# Side-chain swaps in a nanobody designed against a HalOD1 protein

The target is a HalOD1 output domain-containing protein from the archaeal family Haloarculaceae, and the sequence shown may be one domain of it. Its site spans several strands, part of a helix and nearby loops, with hydrophobic side chains lying among charged ones.

Target sequence: MEHPKTLATSAEFVESVSPLEFDTESESFRATYHSGHDSTSLAVIAVVATALDREPQNLTPLQSVIEVDALDILMGSSTGPSNCDRISFAYHGFELTVTNEGVIKATSSRE

Starting binder, a 113-residue nanobody: EVQLVESGGGVVQPGGSLRLSCVASRITISDYIMAWYRQTPGNQRDWLATIIRSGTTYYADSVKGRFTVSRDNAKNTVYLQMNSLRPEDTALYYCRDYLGDYWGQGTLVTVSS

The two are predicted to dock like this:
Amino acid sequence: MEHPKTLATSAEFVESVSPLEFDTESESFRATYHSGHDSTSLAVIAVVATALDREPQNLTPLQSVIEVDALDILMGSSTGPSNCDRISFAYHGFELTVTNEGVIKATSSRE
Amino acid sequence: EVQLVESGGGVVQPGGSLRLSCVASRITISDYIMAWYRQTPGNQRDWLATIIRSGTTYYADSVKGRFTVSRDNAKNTVYLQMNSLRPEDTALYYCRDYLGDYWGQGTLVTVSS
């Protein structure tokens, strides 16, 4: 009956981010979030912070690697026809992929 | 230069147990996401288990319940405890720094009937 809390204060950032899972087929970390409720950029930060066991403010700023406002706009508006089913980018050694269905995947960016 | 050195492989009968070790040099292993893989001749490496920096562990379905990954930070070592071994577990076993390029040379496990 223990409730291991996340070490980061992810409740302040993103309550809808699911526990981090590891997908066997893609060999990647996976989580989901509610794009209509939470920002995509904050969800990405929460996932990476959890995988690395770091406070979000100790990460490289996400805006230094991607246009954060564009990410949030493209992924946060999932109704109707969208030009963007998914976005991928490198961050903290991961290759991040975010889908318009609110899935975040993070795998090694090493080829 | 970082080195990962696996050990503990050997020959064991089906149903037996082995514990593999992966000792790291020039890095603090608890700062890394570490993973175990195995490879049979002519095949790609199969992922088996991952331990992230917080200590949370993940397993492939084929080994879940039989294999356990753990870490001893004082010895800078990651372990793979393998129980209920089967002939199909025969392979060369590798540890890896998941985000980087560092692999060990492998340790051979043979499960002979």
């Amino acid at each position: 009956m223990e409730h291991p809390k996340t070490l980061a204060t992810s409740a302040e950032f993103v309550e809808s981010v699911s526990p981090l899972e590891f997908d066997t087929e893609s060999e990647s970390f996976r989580a989901t979030y509610h794009s209509g409720h939470d920002s995509t950029s904050l969800a990405v930060i929460a996932v990476v912070a959890t995988a690395l066991d770091r406070e979000p403010q100790n990460l490289t700023p996400l805006q230094s690697v991607i246009e954060v406002d564009a990410l949030d706009i493209l992924m946060g508006s999932s109704t109707g026809p969208s030009n963007c089913d998914r976005i991928s980018f490198a961050y903290h050694g991961f290759e991040l992929t975010v889908t318009n269905e609110g899935v975040i995947k993070a795998t090694s960016s090493r080829e | 230069e970082v080195q990962l050195v696996e050990s503990g492989g050997g020959v064991v009968q089906p149903g037996g147990s082995l514990r593999l070790s992966c000792v790291a040099s020039r890095i603090t292993i608890s700062d890394y996401i570490m993973a175990w893989y195995r490879q049979t001749p002519g095949n790609q490496r199969d992922w088996l288990a991952t331990i992230i920096r917080s200590g949370t562990t993940y397993y492939a379905d084929s080994v879940k319940g039989r294999f356990t990954v753990s870490r001893d930070n004082a010895k800078n070592t990651v372990y793979l405890q393998m129980n209920s071994l089967r002939p199909e577990d025969t392979a060369l076993y590798y540890c890896r720094d998941y985000l980087g390029d560092y692999w060990g040379q492998g340790t051979l496990v043979t499960v002979s009937s």

Residues are numbered sequentially along each chain, not by an antibody scheme. All structures and binding effects are computed estimates that experiments would have to confirm.

At the start, binder W47 and Y58 lie against target F22, binder I33 and I52 against target F29, and binder Y98 against both. Binder L99 meets target F94, and binder Y37 hydrogen bonds to target E27. Each mutant is built on and compared with the baseline, the best design so far.

## S54P

S54P is evaluated for its effect on binding, and the predicted call is neutral. In CDR2, serine rests against target D53, whereas proline makes no lasting contact. Binder R53 trades its contacts with target L52 for a salt bridge to target D53, and binder I52 reaches target A51. These shifts may offset one another, and the baseline stays.

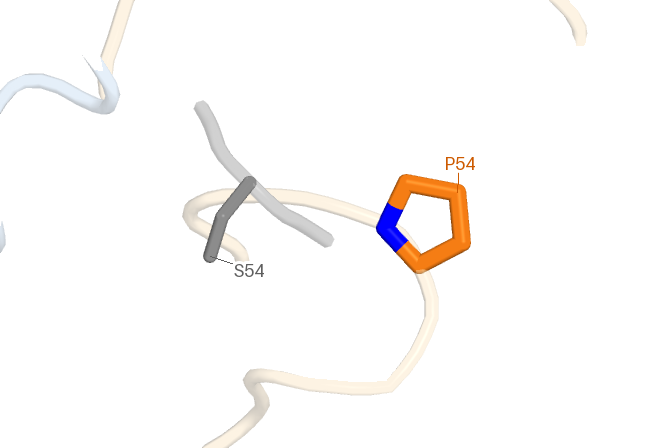
S54P, with the old binder laid onto the new pose, the old side chain gray and the new one orange; target residues, blue in close-ups, are too distant to appear here. Here and below, any dashes link polar atoms that lie close in one sampled model; the text goes by what most predictions agree on, which may be fewer bonds.

## Y58I+Y98L

The Y58I+Y98L mutant shows greatly reduced predicted binding. In the baseline, CDR2 residue Y58 lies along target L20, E21 and F22, while CDR3 residue Y98 sits among target F22, F29, T107 and S108. Both also hydrogen bond to the target backbone. The mutant cannot be placed reliably, perhaps because smaller aliphatic side chains cannot replace these rings, though neither swap is isolated.

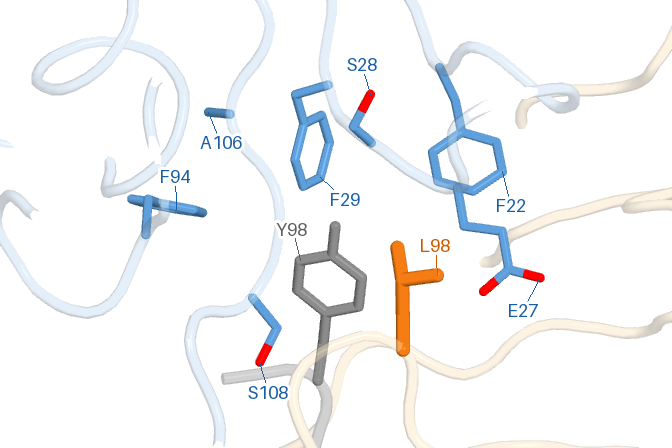
Y98L with target F22, E27, S28, F29, F94, A106 and S108.

## Y98N

If Y98N were made, binding is predicted to be severely compromised. Besides packing on target F22 and F29, the tyrosine hydrogen bonds to target T107 and the backbone of target E27 and S108. No dependable bound arrangement emerges with asparagine. It can form hydrogen bonds, but is probably too short and polar for this aromatic patch.

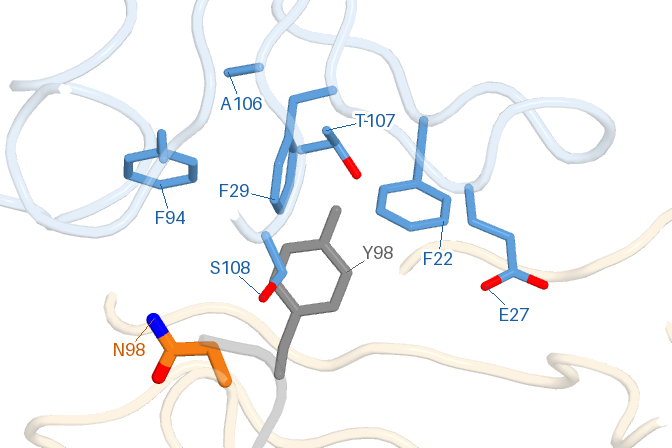
Y98N, laid onto the earlier design's pose, with target F22, E27, F29, F94, A106, T107 and S108.

## G100W

As modelled, G100W is a loss for binding. This CDR3 glycine has no stable target contact, and the mutant's placement is uncertain, so contacts do not explain the result. A bulky indole may disturb the loop that presents binder Y98 and L99.

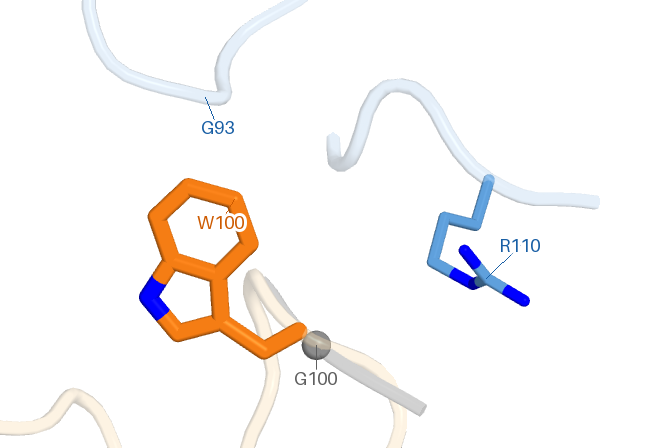
G100W with target G93 and R110.

## T50S

Against the target, the T50S mutant is predicted to perform far worse than the baseline. The CDR2 threonine only grazes target F22 and F29, yet removing its methyl group leaves no well-defined complex. Such light contact hardly explains the loss; the branched side chain may help support neighbouring binder residues.

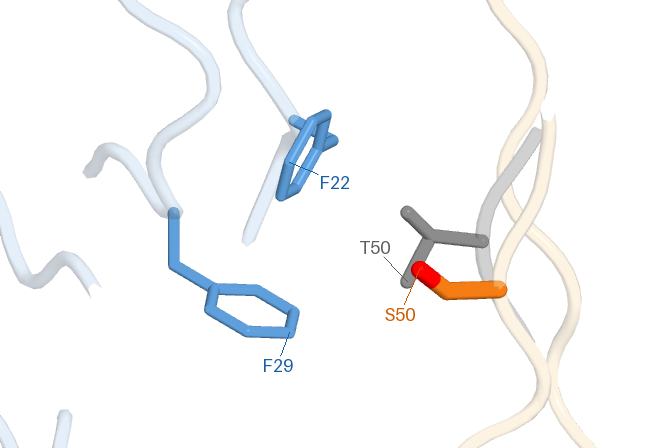
T50S with target F22 and F29.

## Y58K+G100E

For predicted binding, Y58K+G100E is strongly detrimental. A flexible cation replaces the ring that covers target L20, E21 and F22, and an acid enters CDR3 where glycine makes no steady contact. The mutant has no reliable pose. Losing the ring is a plausible cause, but either swap could contribute.

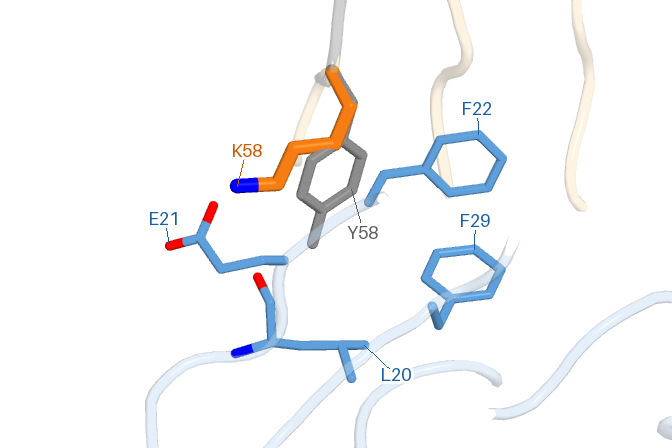
Y58K, laid onto the earlier design's pose, with target L20, E21, F22 and F29.

## I33V+Y59T+R96G

The computed call on I33V+Y59T+R96G is strongly unfavorable. In the baseline, I33 of CDR1 packs against target F29, R96 of CDR3 brushes target S108, and Y59 of CDR2 has no consistent target partner. All three side chains shrink, which may remove both interface packing and internal support. The resulting complex is too uncertain to say more.

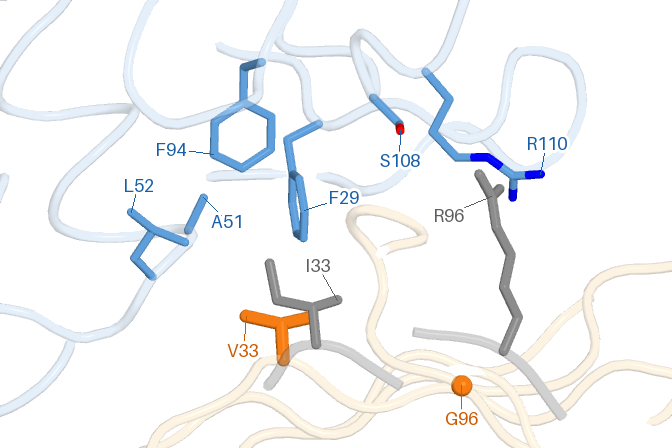
I33V+R96G with target F29, A51, L52, F94, S108 and R110.

## S54N+D101R

The S54N+D101R mutant shows essentially unchanged predicted binding. Asparagine rests on target D53 as serine does, and the new CDR3 arginine only skims target R110, which the aspartate does not steadily touch. Binder Y37 loses its hydrogen bond to target E27, and binder R53 its packing on target L52, at little apparent cost. The starting design remains the baseline.

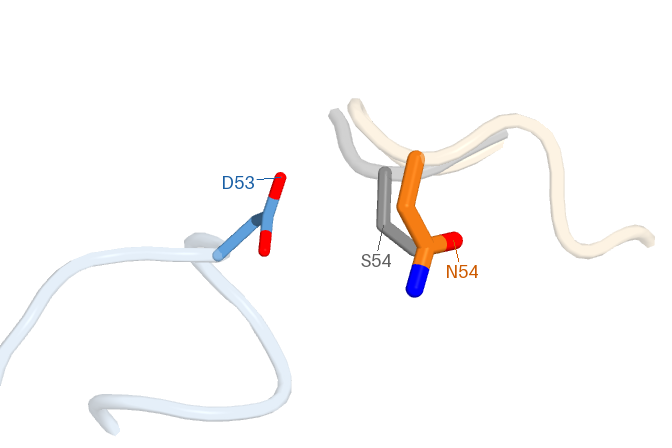
S54N with target D53.

## R53I

If R53I were made, binding would be expected to improve. The CDR2 arginine packs against target L52 and hydrogen bonds to its backbone, but sits close to the like charge of target R54. Isoleucine gives up that bond and lies against target L52 and D53. Relief of repulsion, with nonpolar packing preserved, probably accounts for the gain. R53I enters the baseline.

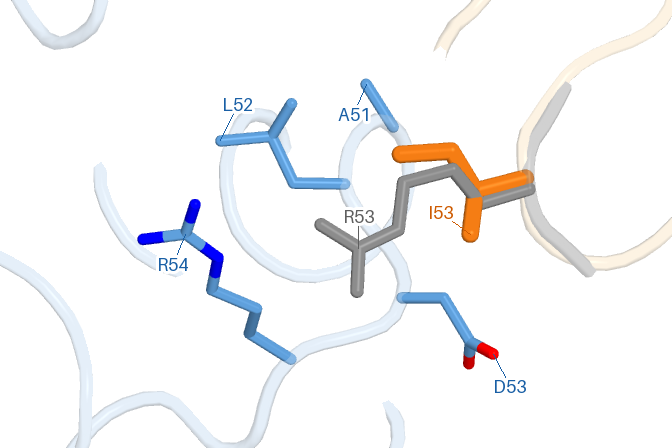
R53I with target A51, L52, D53 and R54.

## G100W on the R53I baseline

The prediction marks G100W as a loss for binding here too. Glycine now lightly touches target R110, while tryptophan packs against it, and the backbone of binder L99 gains a hydrogen bond to target S108. These added contacts do not explain the decline, which may reflect the cost of fitting a large ring into the loop.

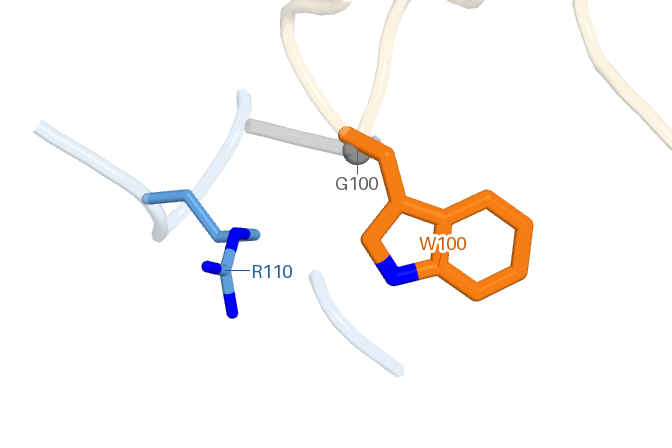
G100W with target R110.

## T50M+S54Y

The T50M+S54Y mutant is predicted to perform worse than the baseline. Methionine packs more fully than threonine on target F22 and F29. Tyrosine keeps the contact with target D53, reaches target L7 and hydrogen bonds to the backbone of target T50. However, binder I33 loses target F94, and binder Y58 loses both its packing on target E21 and its bond to target L20. The larger CDR2 side chains may gain their contacts by displacing more useful ones.

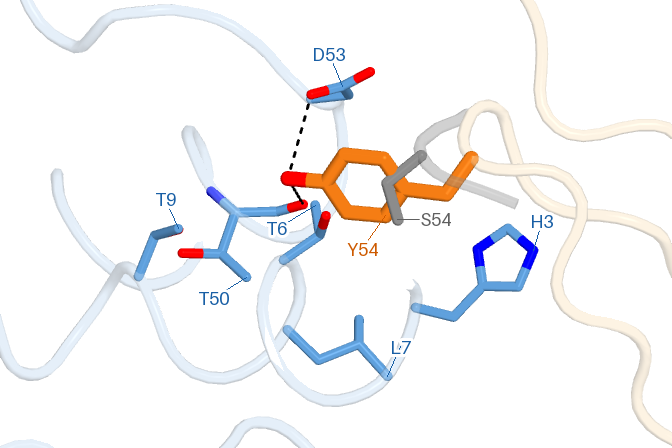
S54Y with target H3, T6, L7, T9, T50 and D53.

## I53W+G100K+D101E

For modelled binding, I53W+G100K+D101E is highly detrimental. Baseline I53 fits against target L52 and D53, while binder G100 and D101 just reach target R110. The mutant yields no trustworthy pose. Tryptophan may be too large beside the target helix, and lysine may repel target R110, but the effects cannot be separated.

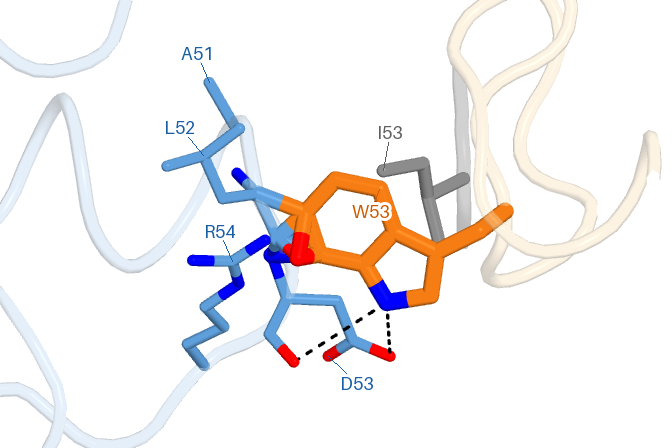
I53W with target A51, L52, D53 and R54.

## D101Y

D101Y is assessed on its own, and the computed call is neutral. Tyrosine lies against target R110, which aspartate only grazes, and the backbone of binder L99 gains a hydrogen bond to target S108. The closer contact brings no clear advantage, so the baseline still carries only R53I.

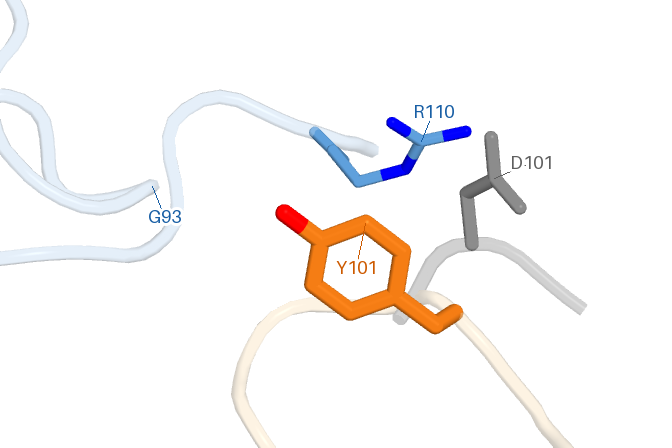
D101Y, with the old binder laid onto the new pose, beside target G93 and R110.

## Y98F+L99F

The Y98F+L99F mutant shows improved predicted binding. Binder position 98 loses its hydrogen bonds, but keeps its packing partners and adds target F94. Binder F99 retains leucine's contacts with target F94 and S108 and extends to target G93. Elsewhere, framework R45 gains a salt bridge to target E27, while binder I33 loses target F94. Fuller aromatic packing appears to outweigh the lost bonds, although neither swap can be credited alone. Both join the baseline.

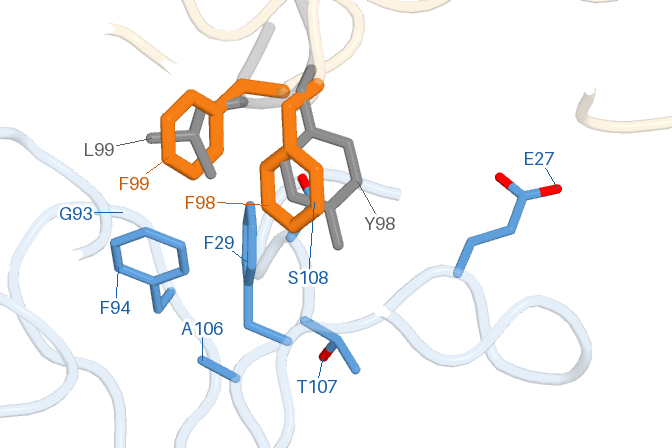
Y98F+L99F with target E27, F29, G93, F94, A106, T107 and S108.

## T28P+G100N+D101Y

If T28P+G100N+D101Y were made, binding would be expected to improve. Position 28, in CDR1, has no steady target contact before or after. Unlike glycine, binder N100 hydrogen bonds with target R110, through its own backbone and to the target's. Binder Y101 keeps the packing on target R110 but gives up the salt bridge that aspartate makes in this baseline. Binder F99 also reaches target L52. A better-anchored CDR3 may explain the gain, and all three swaps are carried forward.

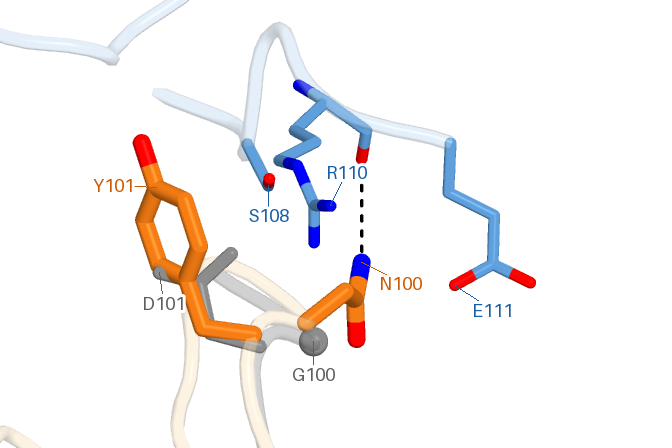
G100N+D101Y with target S108, R110 and E111.

## Y58V+F98Q+F99W

As computed, Y58V+F98Q+F99W is a large loss for binding. Valine removes the ring lying along target L20 to F22, and glutamine replaces the ring among target F22, F29 and F94 with a polar amide. Tryptophan enlarges the side chain beside target L52, G93 and F94. No convincing complex results, in line with earlier mutants lacking a ring at 58 or 98, so the effect of F99W itself is unknown.

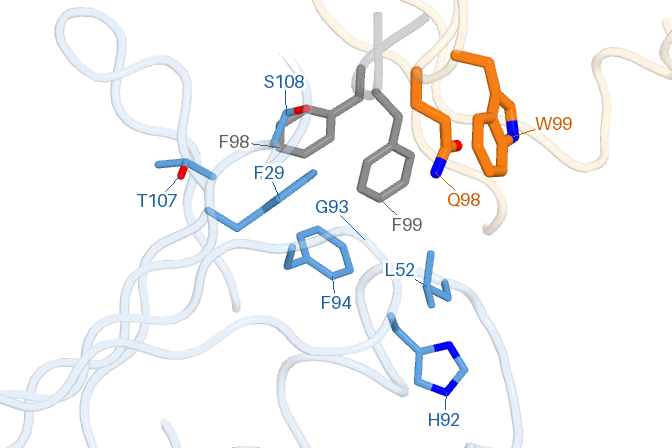
F98Q+F99W, laid onto the earlier design's pose, with target F29, L52, H92, G93, F94, T107 and S108.

## N100G+Y101D

Against the target, the N100G+Y101D mutant is predicted to perform worse than the baseline. Aspartate restores the salt bridge to target R110, but glycine loses the hydrogen bonds to that residue, and binder F99 no longer reaches target L52. Because binder P28 remains, this reversal suggests that N100 and Y101 contribute as a pair, and both are retained.

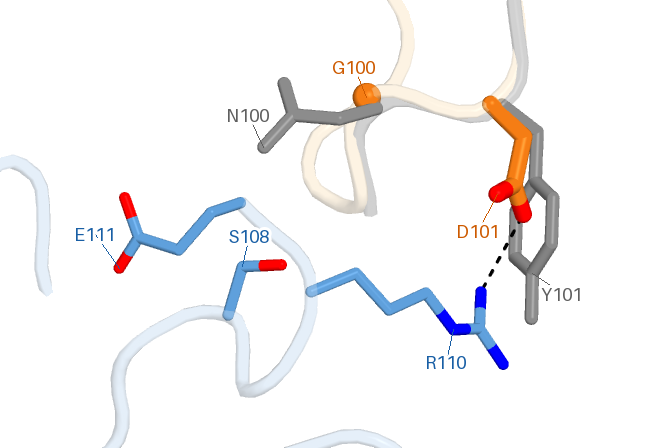
N100G+Y101D with target S108, R110 and E111.

## T28P+R53I+Y98F+L99F+G100N+D101Y

The best design combines these six swaps. It is predicted to bind far better than the start, and its interface is modelled with confidence.

Final sequence: EVQLVESGGGVVQPGGSLRLSCVASRIPISDYIMAWYRQTPGNQRDWLATIIISGTTYYADSVKGRFTVSRDNAKNTVYLQMNSLRPEDTALYYCRDFFNYYWGQGTLVTVSS

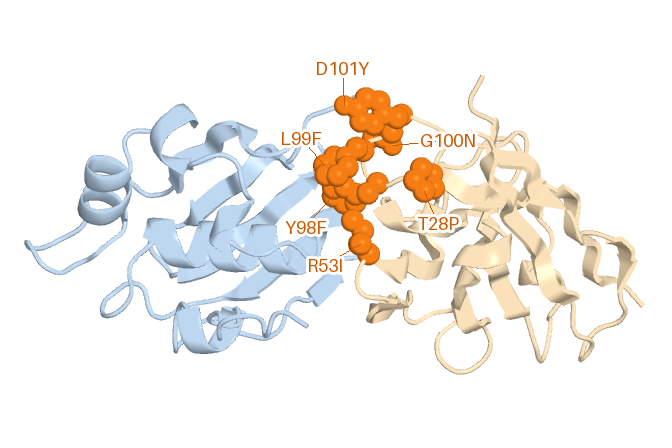
The whole final complex, with the target pale blue, the binder pale orange and side chains that differ from the start as orange spheres.

## What the predictions favor

The predictions favor aromatic coverage of target F22, F29 and F94. Binder F98 and F99 supply much of it, supported by I33, W47 and I52, while binder Y58 also bonds to the backbone of target L20. The ring at binder position 98 appears to matter more than its hydroxyl.

Around this core, they favor an uncharged, aliphatic isoleucine at binder position 53, near target L52 and R54. Binder N100 and Y101 together suit target R110, although D101Y alone is neutral in an earlier baseline. Framework Y37 and R45 provide polar partners for target E27. Binder position 54 tolerates proline or asparagine, and P28 has no demonstrated role.

The predictions disfavor tryptophan at binder position 100 and serine in place of threonine at 50. Every mutant lacking a ring at 58 or 98 also fares poorly, as do the combinations that put large side chains at 50, 53 or 54 or a charge at 100. Added contacts alone do not ensure better predicted binding.